Student: What surface of the target does this binder cover?

Tutor: A patch of helix, strand and loop on a nuclear transport factor 2 family protein from Flavobacteriaceae. The structures and effects we discuss all come from a prediction model, with no binding measurements behind them.

Student: The binder is an antibody Fv, numbered sequentially along each chain.

The target is: MSYKDLVTDFLYSEYYKDKSVFKDFVHPKLELNWNSSDGFLKLDFDGFFEMVQNMGKTFVALTPEFSHIFAENNKVCVRFTYHVETLEHEESLPLAHFMSIWEVEDEKIRKGFLMSHAADDSVDNIFSYIEN

The starting binder is: VH: QVQLQQSDAELVKPGASVKISCKASGYTGTVFPMHWAKQKPEQGLEWIGYIVLNVDYIKYNEKFKGKATLTADKSSSTAYMQLNSLTSEDSAVYFCKRRALRHWGQGTTLTVSS VL: DIQMTQSPASLSVSVGETVTITCRASENIGDFLAWYQQKQGKSPQLLVYAADKLADGVPSRFSGSGSGTQYSLKINSLQSEDFGSYYCQHYRRYPYTFGGGTRLEIK

Here is the predicted structure of the unmutated complex.
């Protein structure tokens, strides 16, 4: 499985709903650096799981929409939007936009460097994430 | 509203293959996996897998690997499921659904008969 | 894979009665549990999600409950349009397995 495939499978997985899935993809020595509009977070394995589990309590599913994905050696760069499916709304909604770098070690996510912004549903912003 | 239109019922012989289609119409502006399910009267519902229409990302229930092949045509918003090496155990109603929990197609009845 | 055990398999009841259908999961599914109604020859329709939340347009005589591995669907004051089949499904992680179903028949 290529590094690109591993990160793709991780982002499509239910890691945010299920600890066994999280463990399948995430290295025990994870280091995650996450810059968002709410500030900077540095998370380890336990911290990352606790955060995504709390975020995911009300989701039916997250589906990533990639504009770009490429790899150089064990580093995978992904620019994507997560869309959230809830049952309160007829349509899924964009949740957040990401620019991310993931580093793979021992067939697991060892490091992550994320920049994110809460989703903006303006036509121009949404279309910048739809591949052309 | 998004609508799902599945292809017509099929009557086929054992050993053949069949390809069932599911066309999504109506504008959504979002990306969703297209899920597939099998329903037999006495065995209930089984989740088969999903395909994301704008890419070839596919997730299968392991039970259906080798039996089912999921494909899609992004330009027509159509998902396909091919079933191979048909037996009487494949006789069922097959549903597509646009979301994990709702927006079901009308179903396609497959009858495998000698 | 997470297994869903649904009971009873069938039930004969009269209009106006109260019905309870149960699902047991082989492991904790964290309230990622849905209930469907299916009329003969029709597609399943979502009734309940997140174990206890009613889908839009579902009558208040339906209610879901439970947590962990044990979940129930209750129908108070059964109406004639409620006869059909009922299925639970977990959506904790793939594969999203269904219970075996409950056929609700008029007595």
């Amino acid at each position: 499985m290529s590094y690109k495939d591993l990160v793709t499978d991780f982002l499509y997985s239910e890691y945010y709903k299920d600890k066994s899935v999280f463990k399948d993809f995430v290295h025990p020595k994870l280091e995650l650096n996450w810059n968002s509009s709410d500030g900077f977070l540095k998370l380890d394995f336990d911290g990352f799981f606790e955060m995504v589990q709390n975020m995911g309590k009300t989701f039916v599913a997250l589906t990533p929409e990639f504009s770009h994905i490429f790899a150089e050696n064990n580093k995978v760069c992904v620019r994507f939007t997560y869309h959230v499916e809830t049952l309160e709304h007829e349509e899924s909604l964009p949740l957040a936009h990401f620019m991310s770098i993931w580093e793979v070690e021992d067939e697991k996510i060892r490091k992550g460097f994320l920049m994110s912004h809460a989703a903006d549903d303006s036509v121009d912003n949404i279309f910048s994430y739809i591949e052309n | 509203q998004v609508q799902l239109q599945q292809s017509d019922a099929e009557l086929v012989k054992p050993g053949a293959s069949v390809k069932i289609s599911c066309k999504a119409s109506g504008y959504t502006g979002t990306v969703f996996p297209m899920h597939w399910a099998k329903q037999k009267p006495e065995q209930g519902l089984e989740w088969i897998g999903y395909i994301v229409l704008n890419v070839d990302y596919i997730k299968y229930n392991e039970k259906f690997k080798g039996k089912a092949t999921l494909t899609a045509d992004k330009s027509s918003s159509t998902a396909y499921m091919q079933l191979n090496s048909l037996t009487s155990e494949d006789s069922a109603v097959y549903f597509c659904k646009r979301r994990a929990l709702r927006h079901w197609g009308q179903g396609t009845t497959l009858t495998v008969s000698s | 894979d997470i297994q869903m055990t649904q009971s009873p398999a069938s039930l004969s009841v009269s209009v106006g009665e109260t019905v309870t259908i149960t699902c047991r999961a082989s492991e904790n599914i964290g309230d990622f549990l849905a209930w469907y109604q299916q009329k003969q020859g029709k597609s399943p329709q979502l009734l309940v999600y997140a174990a206890d939340k009613l889908a839009d347009g579902v009558p208040s005589r339906f209610s879901g409950s439970g947590s962990g591995t044990q979940y129930s669907l209750k129908i108070n004051s059964l109406q004639s349009e409620d006869f059909g089949s009922y299925y639970c499904q977990h959506y904790r992680r793939y594969p999203y397995t269904f219970g075996g179903g409950t056929r609700l028949e008029i007595k």

Does heavy-chain Asn54→Asp/Arg99→Gly make the association less stable?

Tutor: No, it is predicted to become more stable, so this design becomes the template, the best so far, on which we build. Heavy-chain Arg99 gives up packing against target Glu85 and hydrogen bonds to the backbone of target Thr86, His89 and Glu90, while heavy-chain Thr30 gains bonds to target Ser92. Heavy-chain Asp54 lies near the like-charged target Glu65. Perhaps the loops settle better without arginine, but neither substitution is isolated.

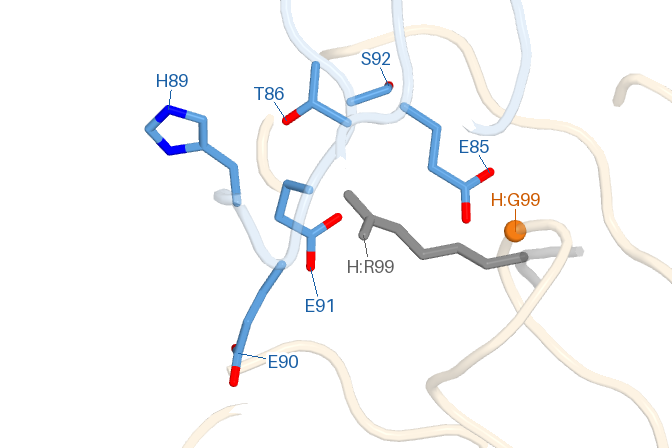
Heavy-chain Arg99→Gly near target Glu85, His89 and Glu90, with the old side chain gray, the new residue orange and target residues blue. Dashes in these pictures mark polar contacts in a single prediction; the text goes by what most predictions agree on, which may be fewer bonds.

Student: Would light-chain Ala50→Val/Tyr96→Lys bind any differently from the template?

Tutor: Yes, more weakly in the prediction, so the template stays. Light-chain position 96 trades a hydrogen bond to target Lys17 for a salt bridge to target Glu14, but puts a positive charge beside that same lysine, which may outweigh the gain. Light-chain position 50 loses only a glancing contact with target Leu87.

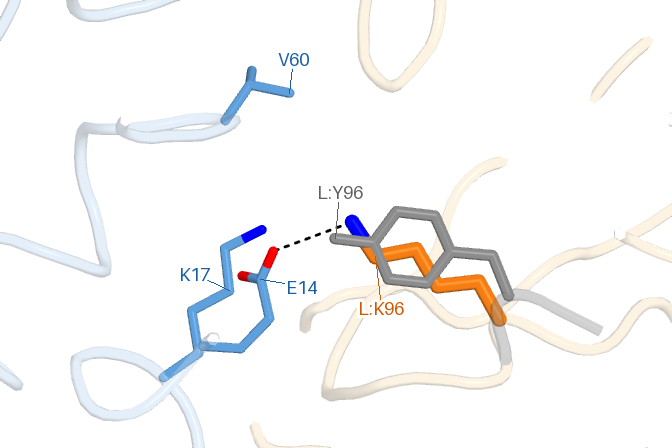
Light-chain Tyr96→Lys with target Glu14, Lys17 and Val60.

Student: Is binding preserved with heavy-chain Val55→Asp/light-chain Arg92→Asn?

Tutor: Preserved and improved, by prediction, making this the template. Heavy-chain Asp55 hydrogen-bonds to target Tyr12, which valine only grazes; a carboxylate suits a tyrosine hydroxyl. Light-chain Asn92 still rests against target Asp18, but lacks arginine's salt bridge there and its contacts with target Lys17. Heavy-chain Arg98 also gains a bond to the target Glu90 backbone.

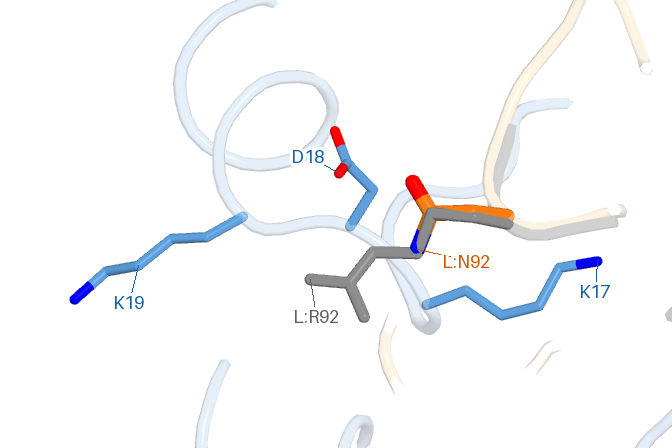
Light-chain Arg92→Asn with target Lys17 and Asp18.

Student: Is heavy-chain Tyr57→Lys/light-chain Phe32→Trp expected to enhance or reduce affinity?

Tutor: It is expected to reduce it, so neither is kept. Heavy-chain Tyr57 lies against target Thr8 and Tyr12 and hydrogen-bonds to target Asp9. Lysine forms a salt bridge with that aspartate but loses the threonine. Light-chain Trp32 adds a bond to the target Lys17 backbone and touches target Gly56, apparently without compensating.

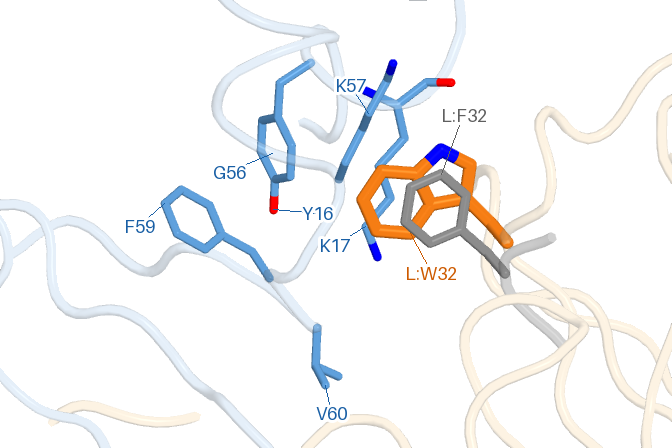
Light-chain Phe32→Trp with target Lys17 and Gly56.

Student: Does heavy-chain Gly29→Ser/Pro33→Lys with light-chain Gly30→Asn destabilize the association?

Tutor: No, the modelled association is more stable, and all three enter the template. Each position goes from little or no contact to a hydrogen bond: heavy-chain Ser29 through its backbone to target Glu91, heavy-chain Lys33 to the target Leu62 backbone, and light-chain Asn30 to the target Lys17 backbone. The new lysine also leans on target Thr63. Their contributions can't be separated.

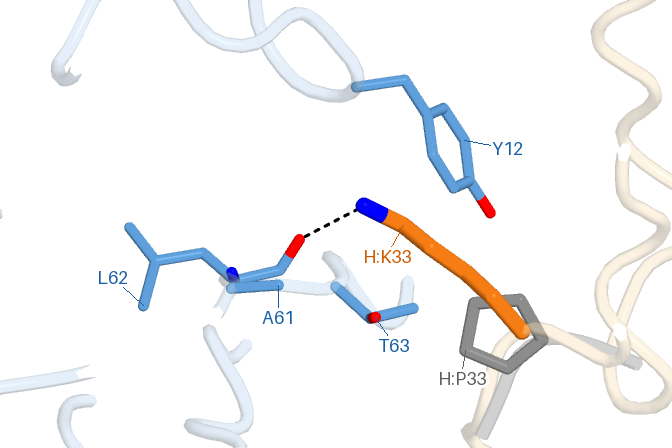
Heavy-chain Pro33→Lys with target Leu62 and Thr63.

Student: Would heavy-chain Tyr57→Gly/light-chain Asn30→Arg change binding?

Tutor: Yes, predicted binding is far weaker, and the template stands. The binder can't be placed reliably, so its new contacts are unknown. Plausibly, glycine leaves a gap over target Thr8 and Tyr12, while arginine brings positive charge toward target Lys17.

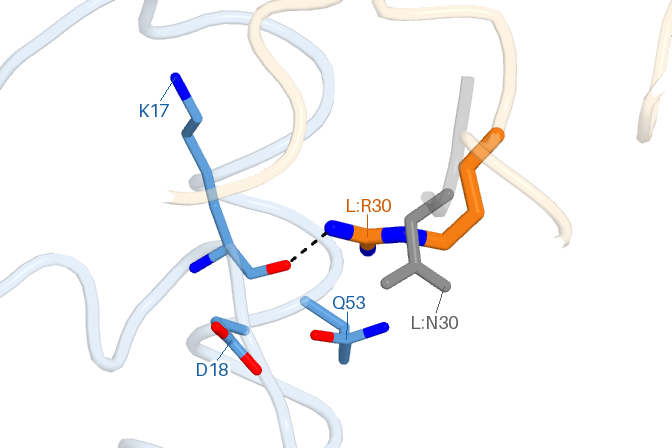
Light-chain Asn30→Arg with target Lys17, Asp18 and Gln53.

Student: Is binding preserved in the light-chain Tyr91→Ser/Arg93→Leu design?

Tutor: No, it is predicted to fall sharply, so both are dropped. Light-chain Ser91 keeps the backbone bond to target Lys17 but no longer covers target Val60. Light-chain Leu93 still touches target Asp18 and Val21, yet cannot form arginine's salt bridge with the aspartate. Either loss could matter.

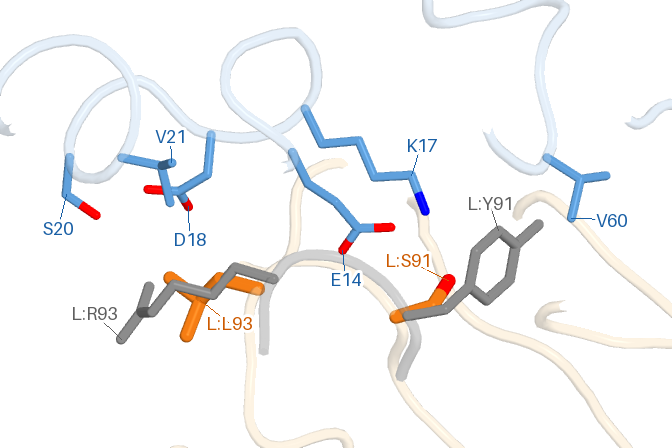
Light-chain Tyr91→Ser/Arg93→Leu with target Lys17, Asp18, Val21 and Val60.

Student: Should heavy-chain Thr28→Tyr/Ser29→His with light-chain Tyr96→Arg enhance or reduce affinity?

Tutor: A large reduction is expected, leaving the template unchanged. Heavy-chain positions 28 and 29 each lose a hydrogen bond to target Glu91, their new rings resting on target Glu91 and Pro94 respectively. Light-chain Arg96, like lysine earlier, pairs with target Glu14 while approaching target Lys17, again suggesting repulsion.

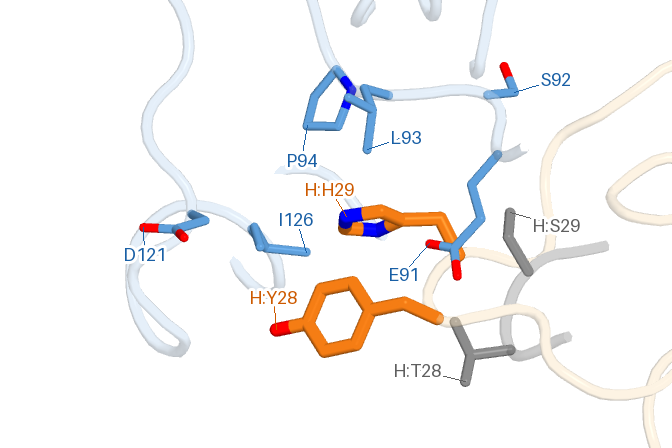
Heavy-chain Thr28→Tyr/Ser29→His with target Glu91 and Pro94.

Student: Does heavy-chain Tyr27→Asp with light-chain Asn92→Phe/Tyr96→Val make the complex less stable?

Tutor: Yes, much less stable in the model, so none carries forward. Heavy-chain Asp27 sets a negative charge against target Glu91, which loses its bonds to heavy-chain Thr28 and Ser29. Light-chain Phe92 lies against target Lys17 and Asp18 without asparagine's hydrogen bond, and light-chain Val96 no longer reaches target Glu14. These costs may add up.

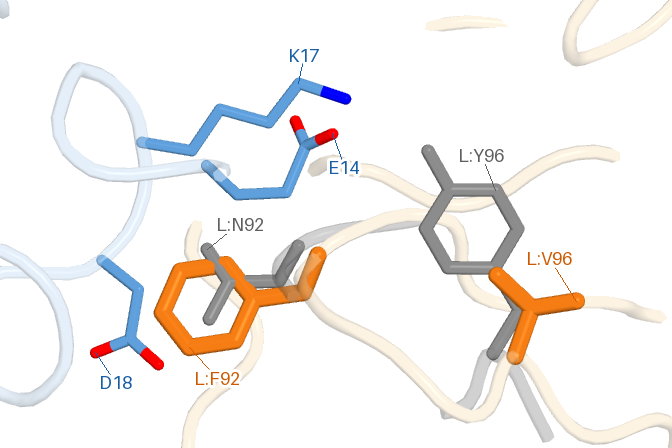
Light-chain Asn92→Phe/Tyr96→Val with target Glu14, Lys17 and Asp18.

Student: Would heavy-chain Tyr27→Trp/light-chain Tyr91→Phe bind any differently?

Tutor: No, essentially no differently by prediction, and we keep the template. Light-chain Phe91 retains the backbone bond to target Lys17, its ring touching target Leu87 instead of Val60. Target Glu91 loses its packing with heavy-chain position 27 and its bonds to the neighbouring binder backbone, but new heavy-chain contacts with target Glu90 and Ser92 may compensate.

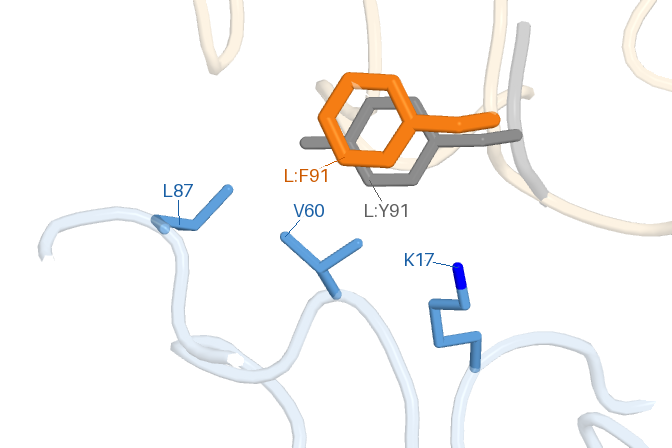
Light-chain Tyr91→Phe with target Lys17, Val60 and Leu87.

Student: Is binding preserved with heavy-chain Asp55→Glu/light-chain Asn30→Asp?

Tutor: No, computed binding is reduced, so the template holds. Heavy-chain Glu55 keeps the charge but loses the hydrogen bond to target Tyr12, perhaps because it is too long. Light-chain Asp30 loses the bond to the target Lys17 backbone; unlike asparagine, its side chain has no hydrogen to donate.

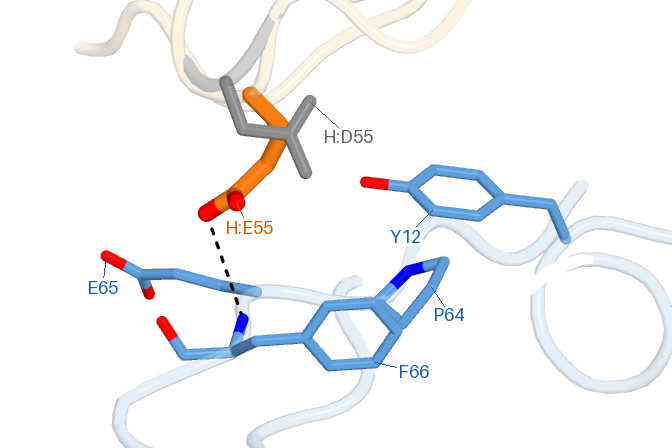
Heavy-chain Asp55→Glu with target Tyr12, Pro64, Glu65 and Phe66.

Student: Is heavy-chain Lys33→Pro/light-chain Asn92→Tyr expected to be affinity-enhancing or affinity-reducing?

Tutor: It is expected to be reducing, and is set aside. Restoring proline removes the bond to the target Leu62 backbone and most contact with target Thr63, a plausible cause. Light-chain Tyr92 still hydrogen-bonds to target Asp18, although light-chain Asn30 lets go of target Lys17.

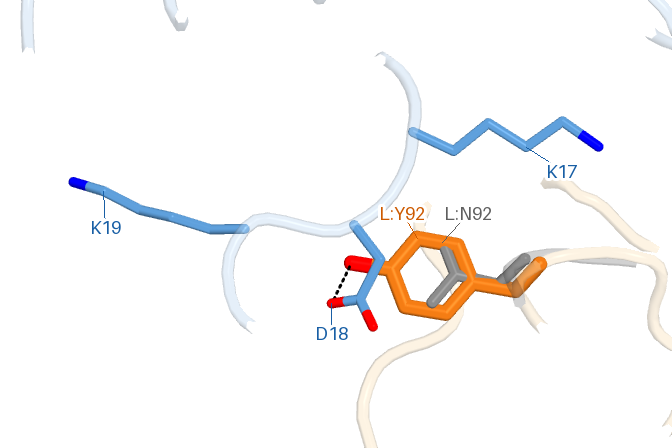
Light-chain Asn92→Tyr with target Lys17 and Asp18.

Student: Does heavy-chain Arg102→Pro with light-chain Asp52→Ser/Asn92→Ile make the association less stable?

Tutor: No, predicted stability is about the same, and the template remains. Heavy-chain Pro102 stays against target Leu87 without arginine's bonds to the target backbone. Light-chain Ile92 touches target Lys17 and Asp18, while the hydrogen bonds from light-chain positions 30 and 92 disappear. Light-chain position 52 makes no lasting contact either way. The contacts don't explain why these losses cost so little.

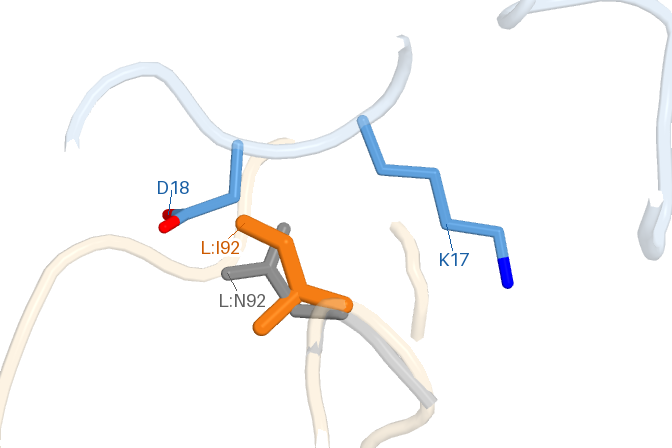
Light-chain Asn92→Ile with target Lys17 and Asp18.

Student: Would heavy-chain Lys33→Tyr/light-chain Tyr91→Trp bind differently from the template?

Tutor: Yes, far more weakly in the model, so neither stays. Both keep their positions' contacts and add more, heavy-chain Tyr33 with target Tyr12 and Ala61, light-chain Trp91 with target Lys17. However, target Leu87 loses packing from both chains, and heavy-chain Ala100 loses its backbone bond to target Glu85. The extra bulk may push the binder off that loop.

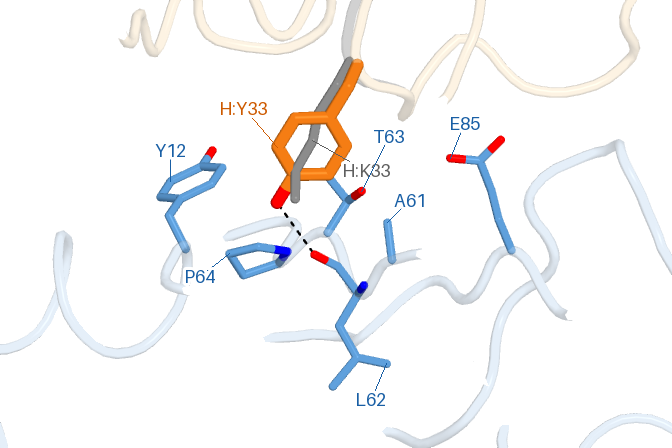
Heavy-chain Lys33→Tyr with target Tyr12, Ala61, Leu62 and Thr63.

Student: Is binding preserved with heavy-chain Ala100→Leu/light-chain Tyr96→Trp?

Tutor: No, it is predicted to be reduced, and the template is retained. Heavy-chain Leu100 loses the backbone bond to target Glu85 and only brushes target Val60 and Leu87. Light-chain Trp96 engages target Glu14 as tyrosine does, but light-chain Tyr91 slips off target Val60. Crowding is again possible.

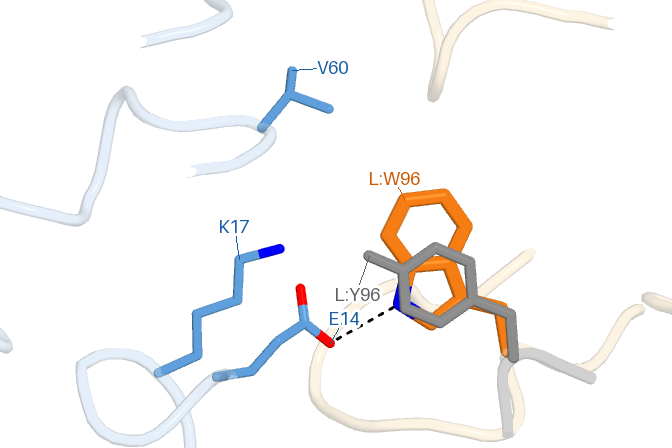
Light-chain Tyr96→Trp with target Glu14, Lys17 and Val60.

Student: Should heavy-chain His103→Asn with light-chain Tyr91→Phe/Tyr94→Phe enhance or reduce affinity?

Tutor: A reduction is expected, so these aren't adopted. Heavy-chain Asn103 skims target Glu90 as histidine does, light-chain Phe91 still meets target Lys17 and Val60, and light-chain Phe94 still rests on target Glu14. Only the heavy-chain Ser29 bond to target Glu91 goes, so the contacts explain little.

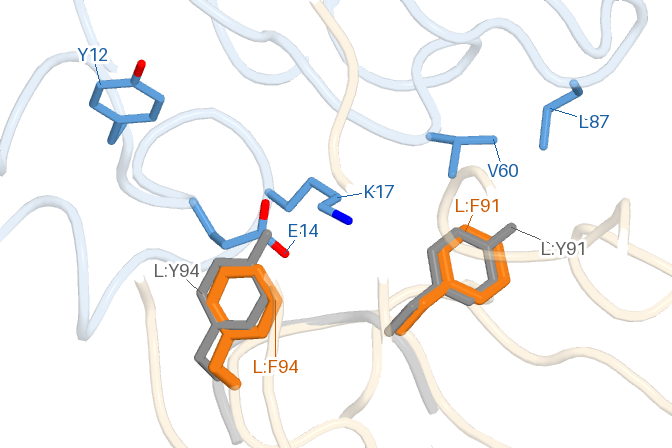
Light-chain Tyr91→Phe/Tyr94→Phe with target Glu14, Lys17 and Val60.

Student: Which design is best overall?

Tutor: The one carrying heavy-chain Gly29→Ser/Pro33→Lys/Asn54→Asp/Val55→Asp/Arg99→Gly and light-chain Gly30→Asn/Arg92→Asn. It is predicted to bind far better than the start, with a confidently modelled interface.

Its sequence is: VH: QVQLQQSDAELVKPGASVKISCKASGYTSTVFKMHWAKQKPEQGLEWIGYIVLDDDYIKYNEKFKGKATLTADKSSSTAYMQLNSLTSEDSAVYFCKRGALRHWGQGTTLTVSS VL: DIQMTQSPASLSVSVGETVTITCRASENINDFLAWYQQKQGKSPQLLVYAADKLADGVPSRFSGSGSGTQYSLKINSLQSEDFGSYYCQHYNRYPYTFGGGTRLEIK

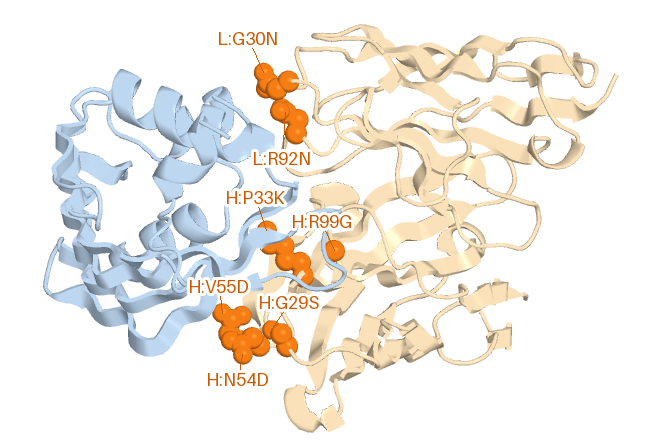
The whole final complex, with the target pale blue, the binder pale orange and side chains that differ from the start as orange spheres.

Student: So what does this target want from a binder?

Tutor: Substitutions come in groups, so single-position preferences are inferences. On the heavy chain, the predictions favor Lys33 reaching the target Leu62 backbone, a short acidic Asp55 at target Tyr12, aromatic Tyr57 across the target helix, and small residues at 99 and 100. Small polar residues at heavy-chain 28 and 29 suit target Glu91.

On the light chain, they favor a tyrosine-sized ring at 91 near target Val60, Arg93 paired with target Asp18, and Tyr96 hydrogen-bonded to target Glu14. Light-chain position 92 seems more tolerant.

They disfavor positive charge at light-chain 96 beside target Lys17, negative charge against target Glu91, and extra bulk at heavy-chain 33 and 100 or light-chain 91. An added salt bridge or more packing can still accompany weaker predicted binding, so check the neighbouring charges and the contacts lost elsewhere.